# Design review: a minibinder against a Paludibacterium cupin domain

The binder covered a surface built mostly from β-strands on a cupin domain from Paludibacterium. Leucine, valine, methionine and tyrosine side chains lined these strands, and a short helix and a few charged and polar residues completed the site. The binder, a 63-residue minibinder, met this surface with two helices.

Target sequence: MTAFVLHTLPAAGRLQEPDTDHVLATVRASQLLLINLVPGSYAFESHAHSEYLLCLSGTLVLEDDAGGQAAAQVGEMIEIPPGLRHRFAPTSDAVIVTVAQNG

Starting binder sequence: SREAELEELRRLLLEGAVKVERRRIERGASPEEIADAMSPYTFFIELVDEALEEARRERAAAR

Predicted complex (target, then binder):
């Protein structure tokens, strides 16, 4: 179709290798990352700063190590507090953008 | 292009912010609760705008 121009980060994200960082920009010693999340097994992690994850397509699901869960639909954002152990839930199936600090 | 991707991201952030703000207002959230919900979007948009401004400056300088 030549009548439509498709600028879709969700589609571009889906073309990426699963769970692989695609750098959209580097700013203030941080990177804006586009990530393809497919259902699977994810390791727990934690960080010294807040993390912000925007859902671009699908459903983003996070869980902590105490059984808590949060889900984001398209356009919604999850904030992960500093120190909270978290992982992507095995049911996550989404394209997301996140802010990551370098190093 | 990188600039086009950032421009799309900016639009998606604004759309998400409007959706979330509207939902919070409908649920009777206080101004403070709404501001807290909007803060991550404002932060993200500021980063995107900074990256866009740099990209546009580089294009202008290369002309």
């Amino acid at each position: 179709m030549t009548a439509f121009v498709l600028h879709t980060l969700p589609a571009a994200g889906r073309l990426q290798e699963p769970d692989t960082d695609h750098v959209l920009a580097t700013v203030r010693a941080s990177q804006l990352l586009l990530i393809n999340l497919v259902p699977g097994s994810y390791a727990f992690e934690s960080h010294a700063h807040s993390e912000y994850l925007l859902c671009l397509s699908g459903t983003l699901v996070l869980e902590d190590d105490a059984g808590g869960q949060a889900a984001a639909q398209v356009g919604e954002m999850i904030e992960i507090p500093p120190g909270l152990r978290h992982r992507f839930a095995p049911t996550s199936d989404a394209v997301i953008v996140t802010v990551a600090q370098n190093g | 292009s990188r600039e086009a991707e950032l421009e799309e991201l900016r639009r998606l952030l604004l759309e998400g912010a409007v959706k979330v703000e509207r939902r919070r207002i409908e649920r009777g959230a206080s101004p403070e609760e709404i501001a807290d919900a909007m803060s991550p979007y404002t932060f993200f948009i500021e980063l995107v705008d900074e990256a866009l401004e740099e990209a546009r400056r580089e294009r202008a300088a290369a002309r």

All structures and outcomes described here were computed predictions about the interface, and none was measured. Each trial was made on the best design so far.

## Trial 1: glutamate 5 to glutamine and phenylalanine 44 to alanine

Glu5, in the binder's first helix, lay against target Leu9. Phe44, in the second helix, sat among target Tyr52, Met77, Val97, Thr98 and Val99. Set against the starting design, the edited binder was predicted to roughly match it.

Gln5 kept target Leu9 and added Leu24, while Ala44 only grazed target Met77 and Val99. Binder Lys19 lost its hydrogen bond to the backbone of target Val74, and binder Leu47 lost contact with Val99. Either the ring was dispensable or the glutamine offset its loss. Neither edit was kept.

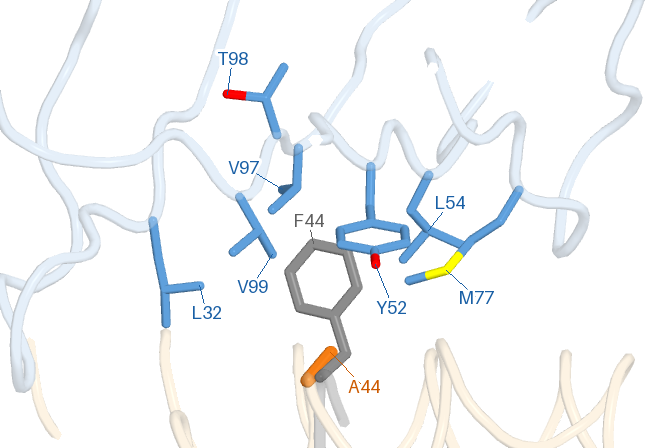
Phenylalanine 44 to alanine, with the old side chain in gray, the new one in orange, and target residues including Tyr52, Met77 and Val99 in blue. Only one of the repeated predictions is pictured each time, with dashes for its possible hydrogen bonds; some don't hold up in repeat predictions, and the text doesn't count them.

## Trial 2: alanine 4 to histidine

Ala4, in the binder's first helix, had no consistent contact with the target. Per the model, histidine here probably left affinity about where it was.

His4 found no lasting partner either, which likely explained the indifference, although binder Phe44 lost contact with target Tyr52. The starting design was retained.

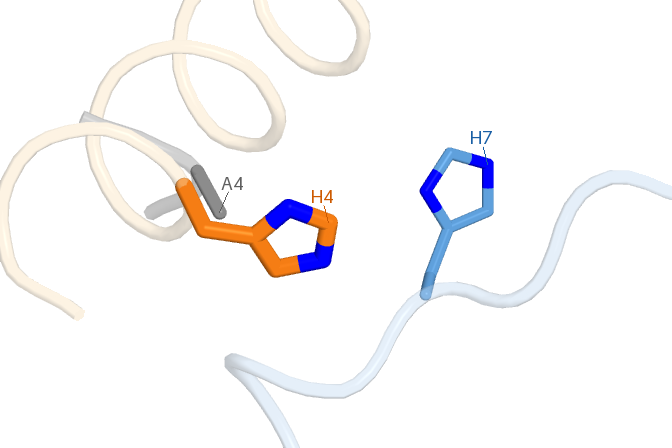
Alanine 4 to histidine, shown with target His7.

## Trial 3: phenylalanine 44 to histidine

This edit exchanged the ring that lay among target Tyr52, Met77 and Val97 through Val99 for a smaller, polar one. The binder ended up with far worse predicted binding.

No reliable bound arrangement emerged. Since alanine had been tolerated here alongside Gln5, lost bulk seemed a weaker explanation than the cost of burying histidine's ring nitrogens among nonpolar side chains. The edit was dropped.

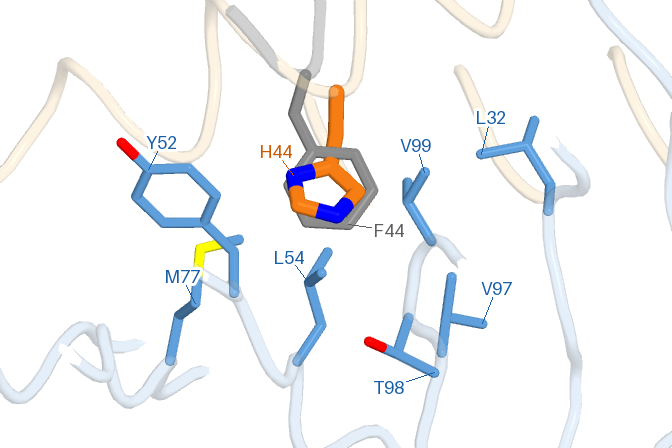
Phenylalanine 44 to histidine, with target residues including Tyr52, Met77, Val97 and Val99.

## Trial 4: leucine 9 to tryptophan and leucine 47 to glutamate

The binder's own Leu9, in the first helix, touched target Val97, and its Leu47, in the second, rested on target Val27, Arg28 and Val99. Together the edits were predicted to be a large regression from the best design so far.

The variant could not be placed on the target with confidence. Tryptophan may have been too bulky, or glutamate may have forced a charge against the valines, but the trial did not separate these possibilities. Both leucines stayed.

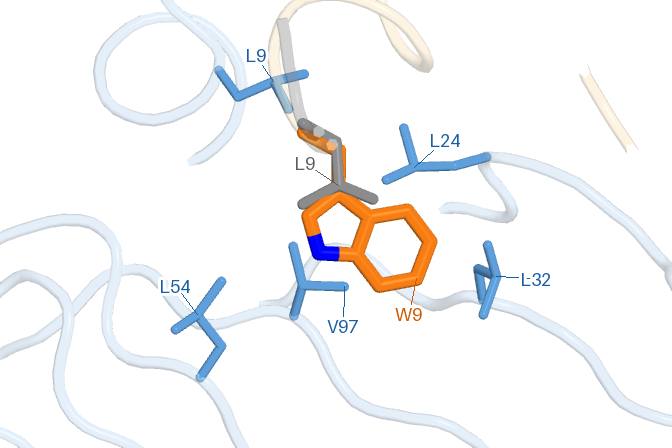
Leucine 9 to tryptophan, with the variant overlaid on the earlier design's pose, beside target Leu9, Leu24, Leu32, Leu54 and Val97.

## Trial 5: phenylalanine 44 to methionine

Here a flexible, sulfur-containing side chain replaced the binder ring that contacted target Tyr52, Met77, Val97, Thr98 and Val99. Once the edit was made, the binder was expected to grip the target more tightly than the best design so far did.

Met44 kept Tyr52, Met77 and Val99, and the neighboring binder Phe43 gained contact with Val99. Methionine is nonpolar and can bend in ways a ring cannot, so it may have let this part of the helix settle more comfortably. Met44 was carried forward.

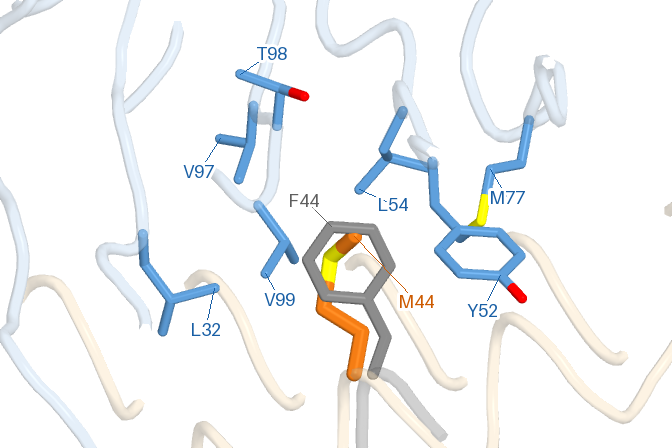
Phenylalanine 44 to methionine, with target residues including Tyr52, Leu54, Met77 and Val99.

## Trial 6: leucine 6 to phenylalanine and glutamate 8 to methionine

In the binder's first helix, Leu6 touched target Ala25. Binder Glu8 lay along target His7, Thr8 and Leu9, hydrogen bonding to the backbone of the last two and to the Thr8 side chain. The pair of edits was predicted to underperform the best design so far.

Phe6 reached target Leu24 as well as Ala25, and Met8 met target Leu9 and Pro10 without the hydrogen bonds. Binder Met44 and Leu47 gained target Leu54 and Leu32, respectively. However, the salt bridge from binder Arg23 to target Glu76 disappeared, as did the Lys19 hydrogen bond and the contact of binder Pro40 with target Met77. The new side chains may have shifted the binder at the expense of these more distant contacts. Neither edit was kept.

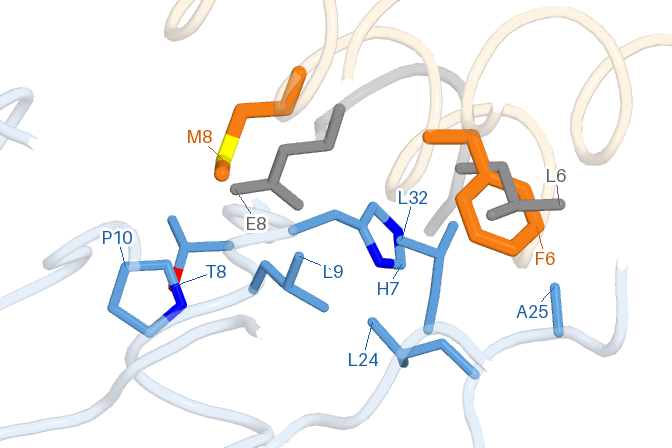
Leucine 6 to phenylalanine and glutamate 8 to methionine, with target residues including His7 through Pro10, Leu24 and Ala25.

## Trial 7: arginine 2 to glutamine and proline 40 to glycine

Arg2, at the start of the binder's first helix, leaned on target Leu24 and hydrogen bonded to its backbone. Pro40, in the second helix, touched target Tyr52 and Met77. According to the model, these edits probably raised affinity.

Gln2 kept only the backbone hydrogen bond, and Gly40 scarcely reached the proline's former partners. Binder Met44, however, added target Leu54, Val97 and Thr98, while the Lys19 hydrogen bond and the contact of binder Leu47 with target Arg28 were lost. Removing the proline ring may have let Met44 sit deeper, though neither edit was tested alone. Both were carried forward.

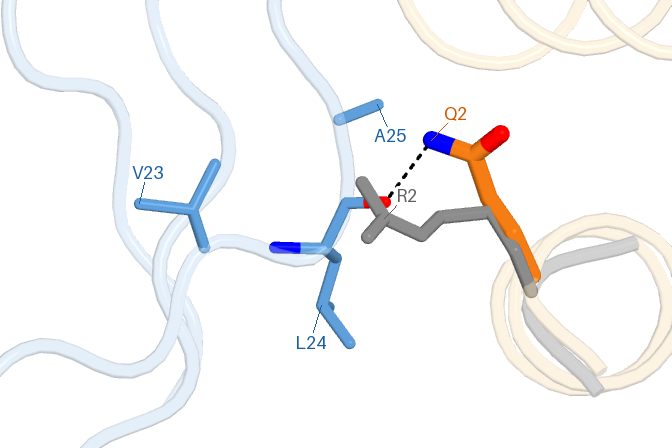
Arginine 2 to glutamine, with target Val23, Leu24 and Ala25.

## Trial 8: leucine 13 to valine and glycine 16 to threonine

Farther along the binder's first helix, Leu13 lay against target Leu54, and Gly16 only brushed target Gly75. With these edits, the binder ended up binding far worse in the prediction.

Val13 hardly reached Leu54, while Thr16 pressed on Gly75. The Arg23 salt bridge broke and binder Met44 lost target Tyr52 and Thr98, although binder Leu6 and Leu47 gained target Leu24 and Arg28, respectively. Shortening one side chain while enlarging the other may have tilted the helix, and both new residues are β-branched, which helices tend to disfavor. The pair was discarded.

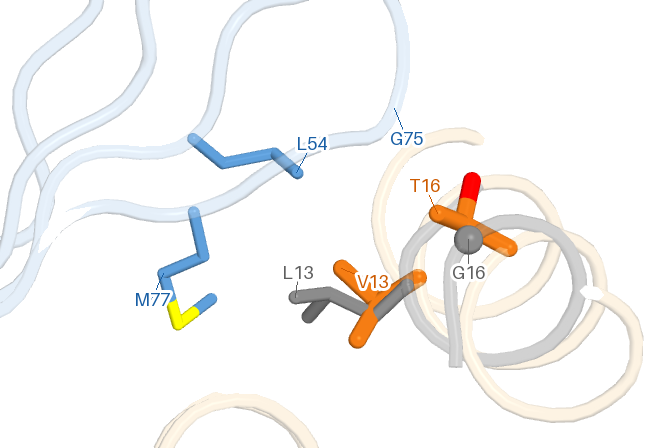
Leucine 13 to valine and glycine 16 to threonine, with target Leu54, Gly75 and Met77.

## Trial 9: leucine 6 to aspartate

Binder Leu6 rested on Ala25 in a target strand. Aspartate in its place was computed to be a large step back from the best design so far.

The prediction gave no dependable pose from which to read contacts. A short, charged side chain probably paid heavily for shedding water at a nonpolar spot, and aspartate also supports helices poorly. Leu6 was retained.

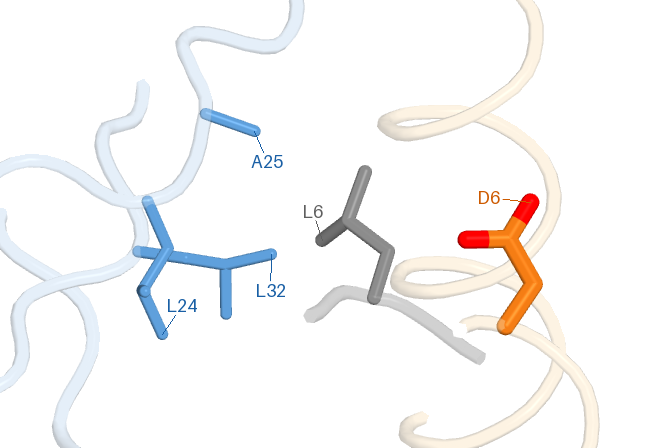
Leucine 6 to aspartate, with the variant overlaid on the earlier design's pose, beside target Leu24, Ala25 and Leu32.

## Trial 10: phenylalanine 43 to tyrosine

Phe43, in the binder's second helix, contacted target Tyr52 and Val99. Once it became tyrosine, the binder was predicted to hold the target about as tightly as before.

Tyr43 preserved those contacts and added a hydrogen bond to target Gln101. That bond may simply have replaced comparable bonds to water. The edit was not adopted.

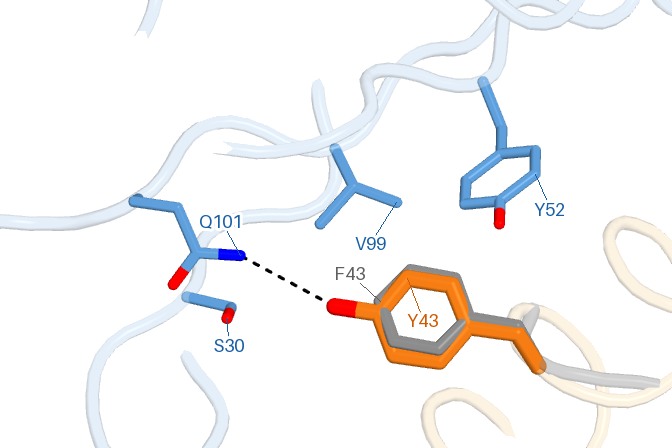
Phenylalanine 43 to tyrosine, with target Ser30, Tyr52, Val99 and Gln101.

## Trial 11: phenylalanine 43 to glutamine and alanine 51 to leucine

Binder Phe43 lay on target Tyr52 and Val99, while Ala51, two turns along the same helix, skimmed target Ala25 and Val27. This pair was predicted to fall far short of the best design so far.

No trustworthy complex was obtained. Glutamine may have removed needed nonpolar contact, or leucine may have crowded the target strand, and neither could be singled out. Both edits were dropped.

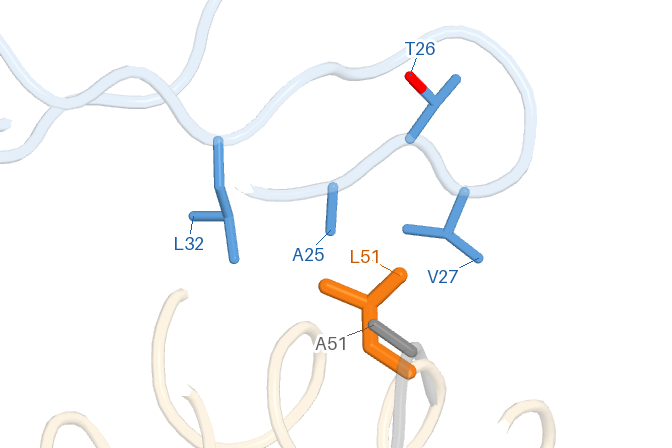
Alanine 51 to leucine, with target Ala25, Thr26, Val27 and Leu32.

## Trial 12: phenylalanine 43 to isoleucine

A branched aliphatic side chain replaced the binder ring that touched target Tyr52 and Val99. Per the model, this probably made little difference to affinity.

Ile43 kept Tyr52 but lost Val99, suggesting that nonpolar contact with the tyrosine sufficed without an aromatic ring. Phe43 stayed.

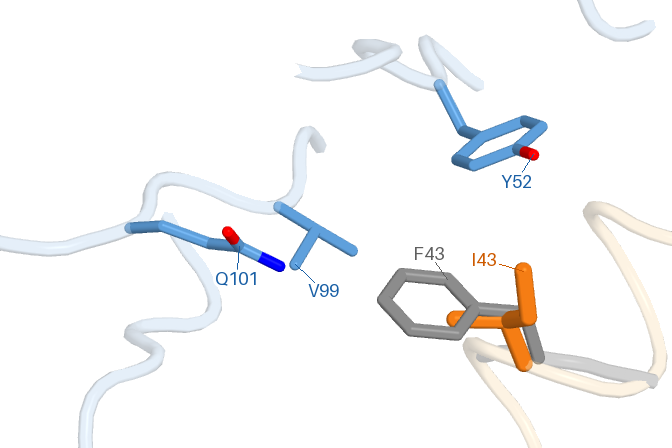
Phenylalanine 43 to isoleucine, with target Tyr52, Val99 and Gln101.

## Trial 13: glutamate 8 to alanine

In the best design so far, binder Glu8 touched target Thr8 and Leu9 and hydrogen bonded to the Leu9 backbone. With alanine there, the modelled binder ended up binding about as well as before.

Ala8 made only glancing contact with target Leu9, and binder Leu12 picked up target Pro10. The hydrogen bond thus appeared dispensable, making its loss an unlikely sole cause of the outcome in trial 6. The edit was not kept.

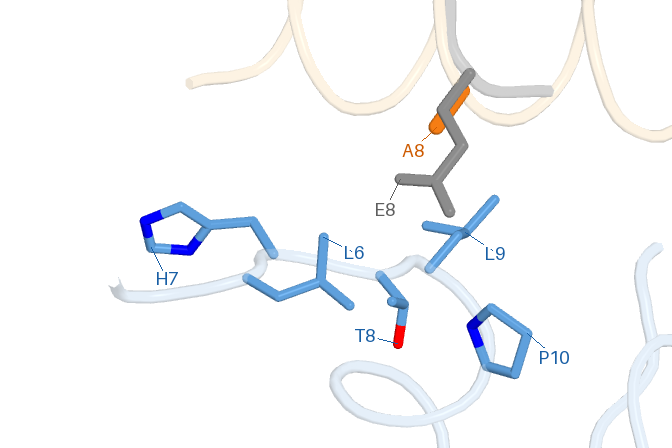
Glutamate 8 to alanine, with target Leu6, His7, Thr8, Leu9 and Pro10.

## Trial 14: glutamate 5 to threonine

Binder Glu5 lay against Leu9 in the target's short helix. Threonine brought essentially no predicted change from the best design so far.

Thr5 only grazed target Leu9 and Leu24, so close packing from this position probably contributed little. Glu5 remained.

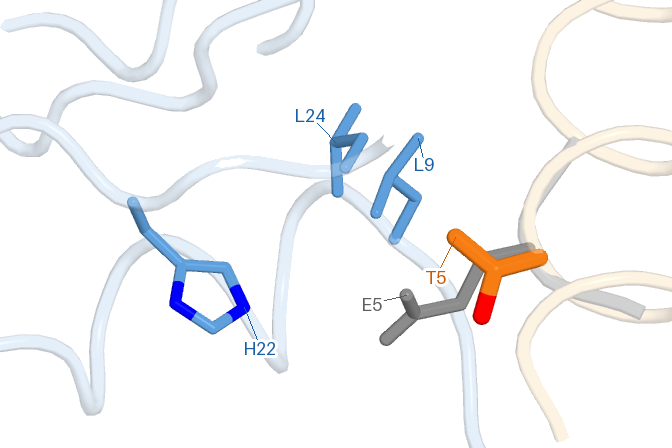
Glutamate 5 to threonine, with target Leu9, His22 and Leu24.

## Trial 15: glutamate 8 to aspartate and alanine 51 to glycine

Binder Glu8 contacted target Thr8 and Leu9, and binder Ala51 lightly touched target Ala25 and Val27. With both shortened, the binder was expected to grip about as tightly as the best design so far.

Asp8 lay against target His7 and Leu9, hydrogen bonding to His7 and to the backbone of Thr8 and Leu9, while Gly51 just reached Val27. Binder Leu12, Glu15 and Leu47 gained target Pro10, His7 and Arg28, respectively. The added contacts did not explain the level outcome, and neither edit was adopted.

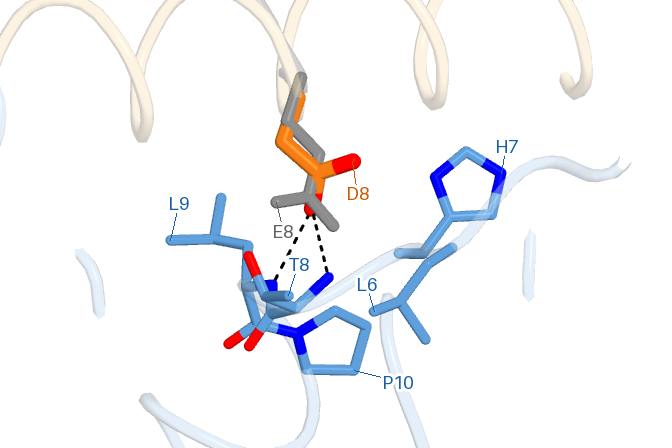
Glutamate 8 to aspartate, with target residues including His7, Thr8 and Leu9.

## Trial 16: glutamine 2 to asparagine and arginine 11 to glycine

In the binder's first helix, Gln2 hydrogen bonded to the backbone of target Leu24, and Arg11 had no persistent target partner. The edited binder was predicted to stand about level with the best design so far.

Asn2 lost the hydrogen bond and only brushed Leu24, Gly11 also lacked a steady partner, and binder Leu9 lost contact with target Leu9. The bond from position 2 therefore seemed to matter little. Neither edit was kept.

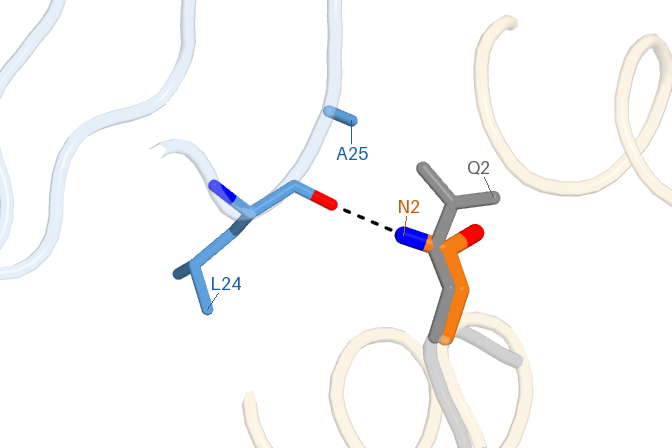
Glutamine 2 to asparagine, with target Leu24 and Ala25.

## The final design: arginine 2 to glutamine, proline 40 to glycine and phenylalanine 44 to methionine

The best design overall came from trial 7 and included the methionine from trial 5. It was predicted to bind far better than the start, and its interface was modelled with confidence.

Final binder sequence: SQEAELEELRRLLLEGAVKVERRRIERGASPEEIADAMSGYTFMIELVDEALEEARRERAAAR

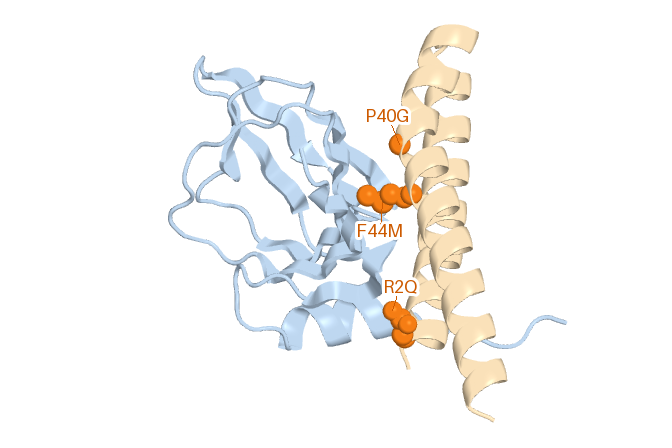
The whole final complex, with the target in pale blue, the binder in pale orange, and side chains that differ from the start as orange spheres.

## What this target wanted from a binder

The predictions favored well-fitted nonpolar side chains across the target's strands. Of the residues tried at binder position 44, methionine did best, finally touching target Tyr52, Leu54, Met77 and Val97 through Val99. Position 43 accepted phenylalanine, tyrosine or isoleucine against Tyr52, and Gly40 and Gln2 were favored as a pair.

They also favored keeping the binder's leucines at 6, 9, 13 and 47, against target Ala25, Val97, Leu54 and Val27, respectively, although only Leu6 was edited alone. Binder Leu12 on target Leu56, binder Tyr41 bonded to the backbone of target Gly75 and Met77, and the salt bridges from binder Arg23 and Glu50 to target Glu76 and Arg28 were never tested directly. Binder positions 4, 5, 8 and 11 tolerated change, and extra hydrogen bonds from positions 8 and 43 came with no predicted gain.

The clearest things to avoid were histidine at 44 and aspartate at 6. With less certainty about which edit was responsible, the predictions also disfavored Trp9 with Glu47, Phe6 with Met8, Val13 with Thr16, and Gln43 with Leu51 in the binder. Overall, they preferred small residues at 16 and 51 and a hydrophobic core of contacts free of buried charge.